# A nanobody against a RelE/StbE family toxin

## The starting design

The starting design was a nanobody (VHH) of 124 residues, and its target was a bacterial addiction module toxin of the RelE/StbE family.

Target sequence: MVRINWTDQAVYDLKEIADFISKDSVKYARFQVKRLKTRTDILKTNPFSGQNTDFFNDKTIRQLTEGSYIIIYKIINESRIDILTVHHTARNLNKRNLGL

Starting nanobody: QVQLQESGGGLVQAGGSLRLSCAASEHIPGLLLAGWFRQAPGKEREFVAAILVGVSNTYYADSVKGRFTISRDNAKRTQYLQMSSLKPEDTAVYYCAARAGVGKTTSSSSYTYWGQGTQVTVSS

Predicted complex (target, then binder):
Amino acid sequence: MVRINWTDQAVYDLKEIADFISKDSVKYARFQVKRLKTRTDILKTNPFSGQNTDFFNDKTIRQLTEGSYIIIYKIINESRIDILTVHHTARNLNKRNLGL
Amino acid sequence: QVQLQESGGGLVQAGGSLRLSCAASEHIPGLLLAGWFRQAPGKEREFVAAILVGVSNTYYADSVKGRFTISRDNAKRTQYLQMSSLKPEDTAVYYCAARAGVGKTTSSSSYTYWGQGTQVTVSS
């Protein structure tokens, strides 16, 4: 059975997402965090199911999409996957590029 | 607003060593890569090294492999560049950089957070 480990950065990312949503709805923030965590459950049985990121030609760094969020993970070995970061797709456009 | 601040630059003789540090003023949402670039006078900014946050995988430009080591202390939000066997051609302004999400790891245009730069001068 493959173990999923959430890195400190990924945990921080979930907290930031929850805090942002909680300004409008604590209930919805909890729902979104649960959706993001649950989305990674497929990796326990299908580690390569995420999309290849072409990251330094490293096939072990992959991503999952859940709504407007991208979950980036690395297959560490046959028994371990690390969730590296979770981010909102619009936030990657960077405020400076949008003139905001 | 996230601020990156380099330190540790200076003048060193060829064959010598320096350690650069770069600290972030706050956590960066979505952080995936922490890295270093450099720019010599009259040249374009070039990739030096990067570290994948969380799992410590490292990447180096060919010109520095075996001589430079990147590392990161996530608790301090600080990345380091240990430079050894320095050559005059390593003379440049060194910039720390950070990127959220995936993209080209060696392209400076793929990084969104930048420091002000620190001068490294290697004399012969």
């Amino acid at each position: 059975m493959v173990r999923i480990n959430w890195t400190d950065q990924a945990v921080y990312d979930l907290k930031e997402i929850a805090d942002f949503i909680s300004k409008d709805s604590v209930k919805y923030a909890r729902f979104q965090v649960k959706r993001l965590k649950t989305r990674t459950d497929i990796l326990k049985t299908n580690p390569f199911s995420g999309q290849n990121t072409d990251f330094f030609n490293d096939k072990t760094i992959r991503q999952l999409t859940e709504g407007s969020y991208i979950i980036i993970y690395k297959i560490i070995n046959e028994s371990r996957i690390d969730i590296l970061t979770v981010h909102h797709t619009a936030r990657n456009l960077n405020k400076r590029n949008l003139g905001l | 607003q996230v601020q990156l601040q380099e330190s540790g630059g200076g003048l060193v003789q060829a064959g010598g060593s320096l350690r650069l540090s770069c600290a972030a003023s706050e956590h960066i949402p979505g952080l995936l890569l922490a890295g270093w670039f450099r720019q010599a006078p009259g040249k374009e900014r070039e990739f030096v090294a990067a570290i994948l946050v969380g799992v410590s995988n490292t990447y180096y430009a060919d010109s520095v492999k075996g001589r430079f080591t990147i590392s990161r202390d996530n608790a301090k939000r600080t990345q380091y560049l240990q430079m050894s066997s320095l050559k005059p051609e390593d003379t440049a302004v060194y910039y720390c950089a950070a990127r959220a999400g995936v993209g080209k790891t060696t392209s400076s245009s793929s990084y969104t957070y930048w420091g002000q730069g620190t001068q490294v001068t290697v004399s012969s």

The structures and binding effects described here, however plausible, were computed and never measured. Residues are numbered sequentially along each chain, without an antibody numbering scheme.

All three CDR loops met the toxin. In CDR1, H27 lay against target Y12, while the backbone formed hydrogen bonds from I28 to target Q9 and from G30 to target D13 and T85. Binder L32 rested on target F55, I72, L84 and T85, with L33 also on F55. In CDR2, L52 contacted target F55, I61 and L84, V55 contacted K74, D82 and L84, and Y59 contacted F55 and F56. In CDR3, V102 met target T53 and I72, T105 met F55 and F56, T106 met F56, and T112 reached N94.

Each variant made one change to the running best, which at first was the starting design.

## L33->A

With L33->A in CDR1, predicted binding stayed about level with the running best. Alanine kept the leucine's contact with target F55. Binder A50 gained a contact with target F56 and binder R99 with F55, while binder L52 lost target L84. The neighbours may have compensated for the smaller side chain. The change was not kept.

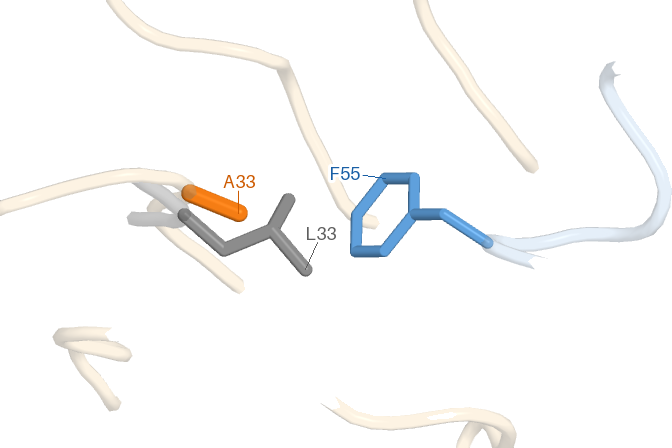
L33->A beside target F55, with the old side chain in gray, the new one in orange and target residues in blue. These views use one predicted model apiece and draw its polar contacts as dashes; the text counts only contacts that most of the models share.

## V53->L

As a result of V53->L in CDR2, predicted affinity fell. Both side chains only grazed target L84, so the contacts did not explain the loss. Valine stayed.

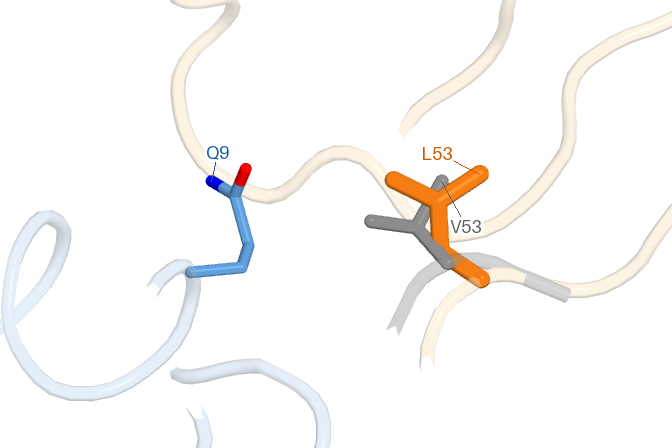
V53->L, shown with target Q9.

## P29->L

Against the toxin, P29->L in CDR1 made for a predicted binder of much the same strength. Proline had brushed target Q9, Y12 and D13, whereas leucine settled against Y12, D13 and E16. Acidic residues are poor partners for a hydrocarbon side chain, which may be why the closer contact brought no benefit. Proline was retained.

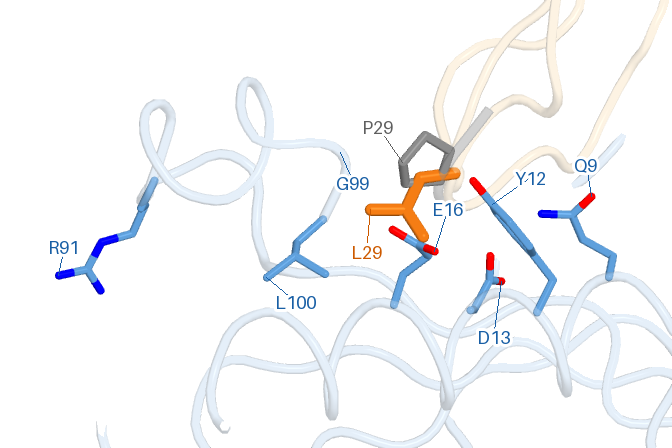
P29->L among target residues including Q9, Y12, D13 and E16.

## G30->I

For G30->I in CDR1, modelled binding deteriorated. Isoleucine kept the backbone hydrogen bond to target D13 and reached target H87, L93 and L98, but the bond to T85 disappeared. The added packing apparently could not repay the disturbance to the backbone, and glycine stayed.

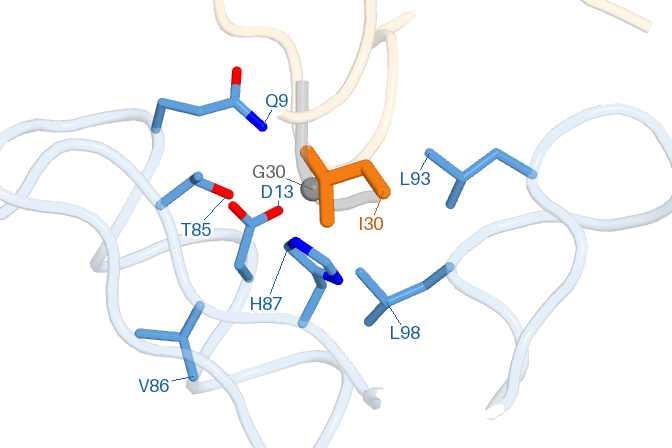
G30->I with target D13, T85, H87, L93 and L98 among the residues drawn.

## L31->S

The change L31->S in CDR1 cost predicted affinity. Serine, like leucine, made only glancing contact with target Q9 and T85, leaving no clear explanation at the interface. Leucine may have helped shape the loop itself, and it was retained.

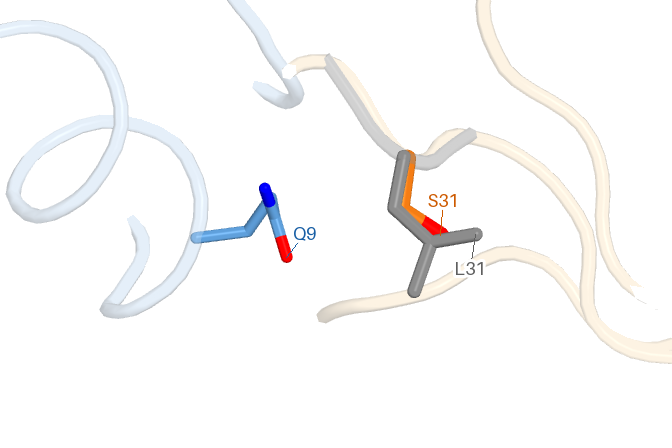
L31->S next to target Q9.

## L31->I

At the same position, L31->I gave a weaker binder in the prediction. Isoleucine pressed more firmly against target Q9, and binder H27 gained a hydrogen bond to that residue, although binder V55 lost target D82. Since both a polar residue and leucine's own isomer fell short, the particular shape of leucine probably mattered. It stayed in place.

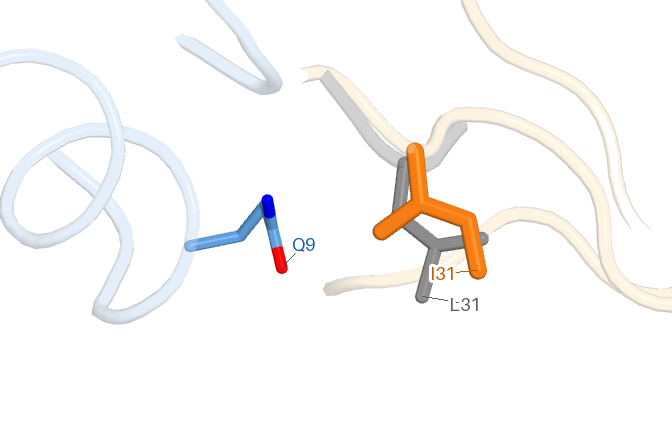
L31->I next to target Q9.

## L52->Y

With L52->Y in CDR2, computed binding declined. Leucine had touched target F55, I61 and L84, but tyrosine kept only I61. Binder N57 gained a hydrogen bond to target D58, while binder L33 and Y59 lost F55 and binder V55 lost D82. The larger, rigid ring seemed to fit this hydrophobic patch poorly, and the change was dropped.

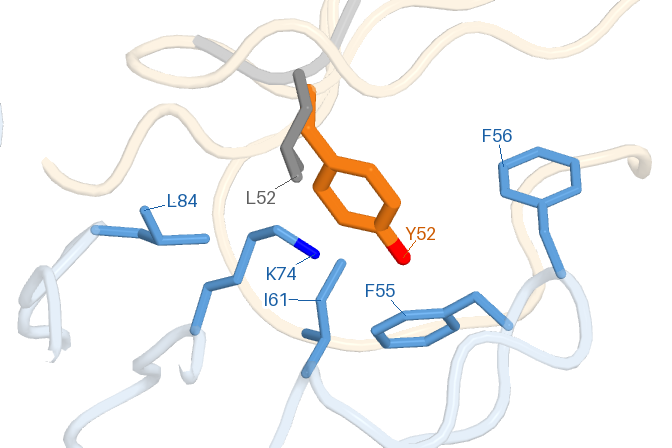
L52->Y with target F55, F56, I61, K74 and L84.

## R99->L

Following R99->L in CDR3, predicted affinity rose. Arginine had only skimmed target F55, and leucine had no steady contact with the target at all. Binder L32 picked up target F56, while binder L33, L52 and Y59 lost F55. The benefit was presumably indirect: replacing a long, charged side chain may have let the loops settle differently around the two phenylalanines. This variant became the running best.

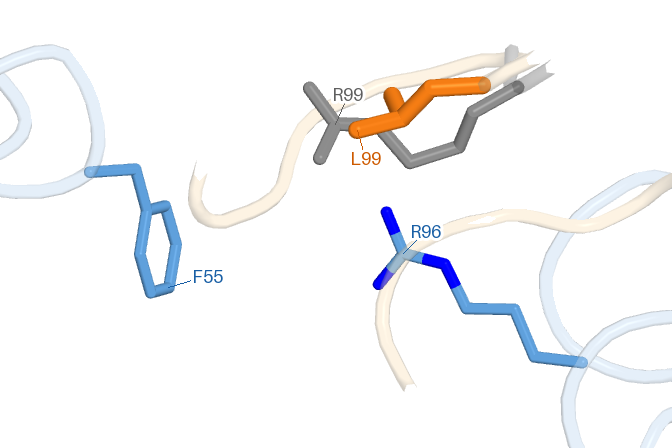
R99->L, shown with target F55 and R96.

## K104->R

On this new background, K104->R in CDR3 left the binder about as strong as before in the model. Lysine had lain against target F55, whereas arginine just reached target D54. The swap preserved the positive charge, and the lysine's packing was apparently dispensable or offset. The change was not carried forward.

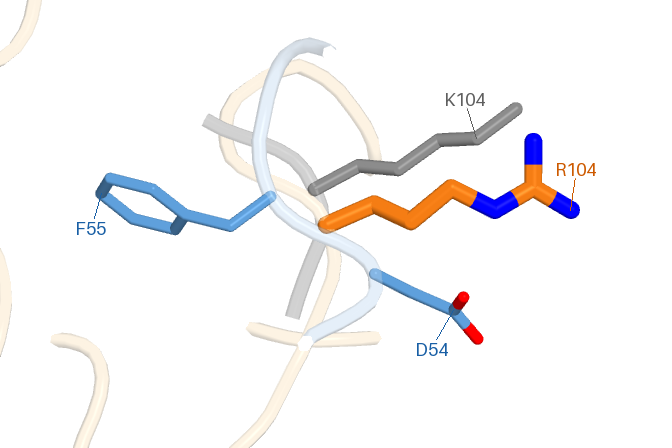
K104->R near target D54 and F55.

## G103->R

For G103->R in CDR3, predicted binding weakened. Glycine had been in light contact with target F55 and F56, and arginine made only light contact with D54. Binder F47 gained target F56 and binder T105 gained both phenylalanines, but binder L32 lost F56. A large side chain may have forced the loop into a less favorable arrangement. Glycine stayed.

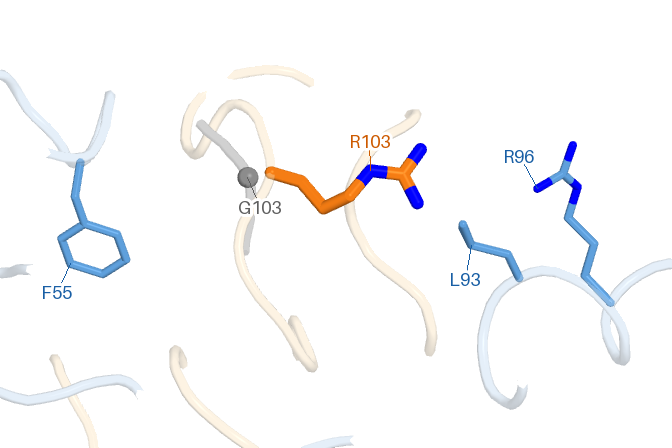
G103->R, shown with target F55, L93 and R96.

## L32->V

As a result of L32->V in CDR1, computed affinity dropped. Leucine had reached target F56, I72 and L84, while valine rested only on T85. The backbone bond from binder G30 to target T85 also went, as did the contact of binder V102 with target I72. Valine was probably too short to fill this hydrophobic site, and leucine was retained.

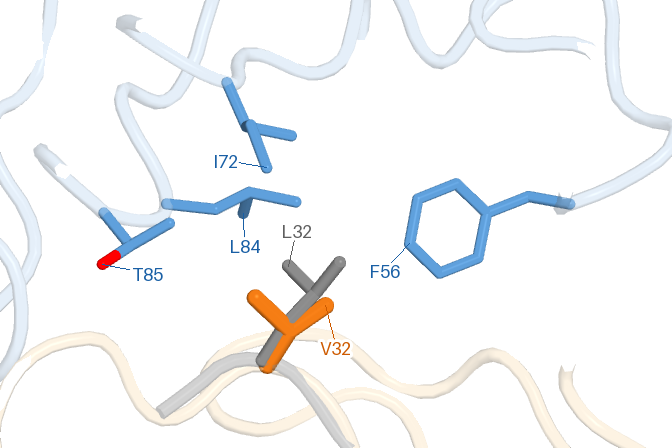
L32->V with target F56, I72, L84 and T85.

## T105->Y

Against the toxin, T105->Y in CDR3 made for a better predicted binder. In the running best, threonine only brushed target F55 and F56. Tyrosine lay firmly against F56, and binder P29 gained contact with target Y12. An aromatic ring offers a broad surface to a phenylalanine, which plausibly explained the gain. The new running best carried R99->L and T105->Y.

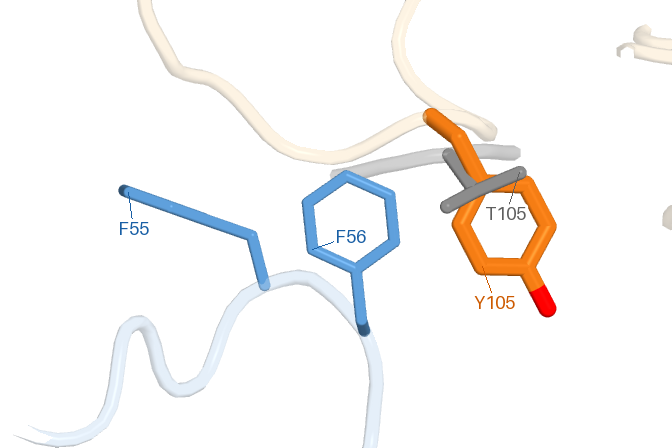
T105->Y beside target F55 and F56.

## I28->F

With I28->F in CDR1, modelled binding worsened. The backbone hydrogen bond to target Q9 survived, and the ring added no steady packing. The contacts offered no reason for the decline. Isoleucine stayed.

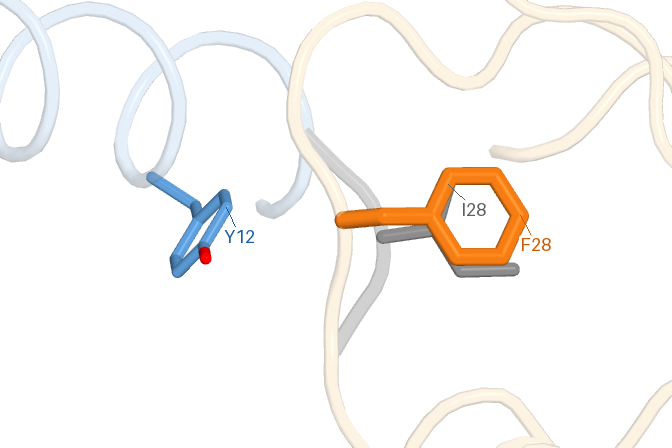
I28->F, shown with target Y12.

## V102->M

The change V102->M in CDR3 brought a gain in predicted affinity. Valine had contacted target F55 and I72. Methionine kept both and added F56, although binder P29 lost target Y12. Its longer, flexible, nonpolar side chain probably followed this uneven hydrophobic surface more closely. It joined L99 and Y105 in the running best.

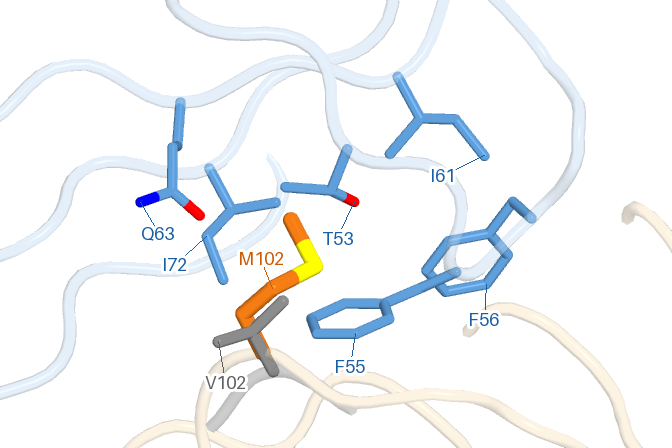
V102->M among target residues including F55, F56 and I72.

## L32->Y

The substitution L32->Y in CDR1 produced a far weaker binder in the prediction. Tyrosine preserved leucine's contacts with target F56, I72 and T85 but lost L84. That alone seemed too little to explain so large a drop, and the bulky ring and polar hydroxyl may also have suited the site badly. Together with the valine variant, this suggested a site closely matched to leucine, which was retained.

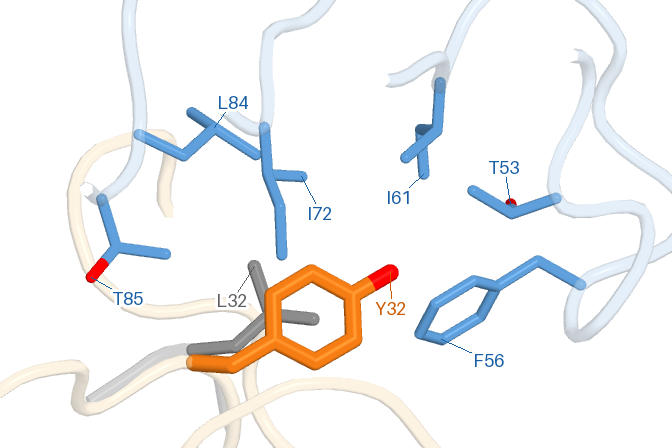
L32->Y among target residues including F56, I72, L84 and T85.

## G30->Q

For G30->Q in CDR1, computed binding deteriorated. Glutamine kept the backbone bond to target D13 and touched target H87, but gave up the bond to T85. Binder P29 regained target Y12, while binder L31 lost its contact with Q9. A polar and a nonpolar replacement had now broken the same bond, suggesting that the backbone needed glycine's small size or flexibility. The change was dropped.

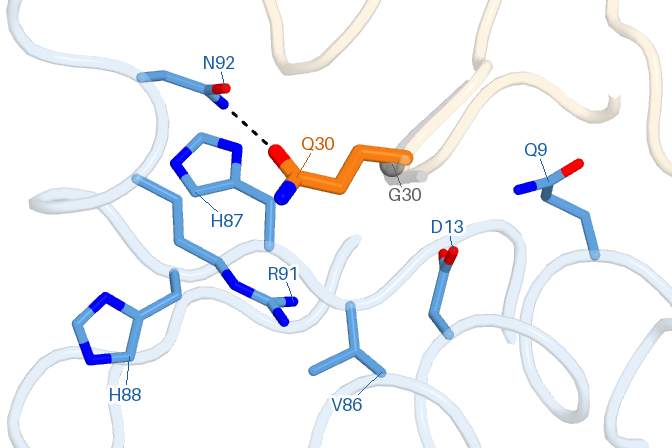
G30->Q among target residues including Q9, D13 and H87.

## G103->L

As a result of G103->L in CDR3, predicted affinity fell sharply. Leucine traded glycine's light contact with target F55 and F56 for a faint one with Q63, and the nanobody shifted on the target. Binder Y105 gained target F55, but binder M102 lost it, binder L52 lost F56, and the bond from binder G30 to target T85 broke. As with arginine, the loop seemed unable to take a bulky side chain here without rearranging. Glycine stayed.

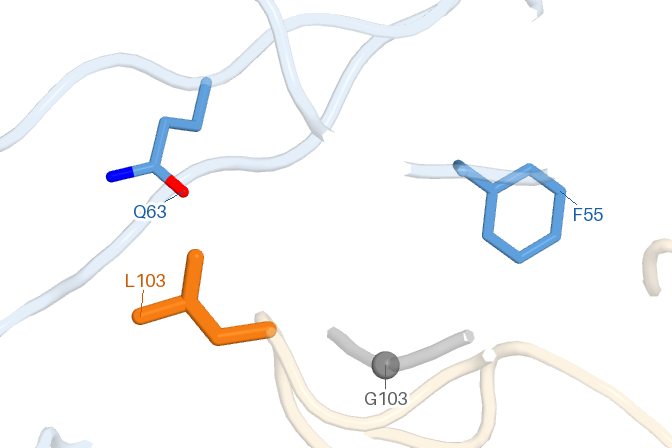
G103->L, shown with target F55 and Q63.

## The final design

The best design overall combined R99->L, V102->M and T105->Y, all in CDR3. It was predicted to bind far better than the starting design, and its interface was modelled with confidence.

Final nanobody: QVQLQESGGGLVQAGGSLRLSCAASEHIPGLLLAGWFRQAPGKEREFVAAILVGVSNTYYADSVKGRFTISRDNAKRTQYLQMSSLKPEDTAVYYCAALAGMGKYTSSSSYTYWGQGTQVTVSS

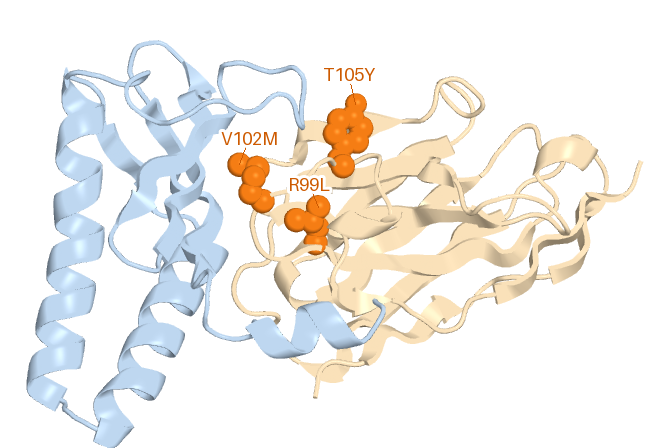
The whole final complex, with the target in pale blue, the binder in pale orange and the side chains that differ from the start as orange spheres.

## What this target wants from a binder

The predictions favored nonpolar and aromatic side chains around the target's F55 and F56 loop and the nearby strand residues I72 and L84. In the final model, target F56 was the hub, surrounded by binder L32, L33, L52, Y59, M102 and Y105. Binder M102 and K104 covered target F55, while binder V55 rested on D82 and L84. The preferred choices were leucine at binder positions 32 and 52, a flexible methionine at 102 and an aromatic tyrosine at 105. At 99, leucine was favored over arginine even without steady target contact.

The other anchor was the CDR1 backbone, bonded from I28 to target Q9 and from G30 to target D13 and T85. The predictions favored glycine at binder positions 30 and 103, and keeping I28, L31 and V53. Positions 29, 33 and 104 tolerated the replacements tried.

The changes to avoid, by these predictions, were larger side chains at either glycine, tyrosine at 32 or 52, and a shorter side chain at 32. New contacts alone were a poor guide, especially when they came at the expense of the bond to target T85 or the fit against the hydrophobic patch.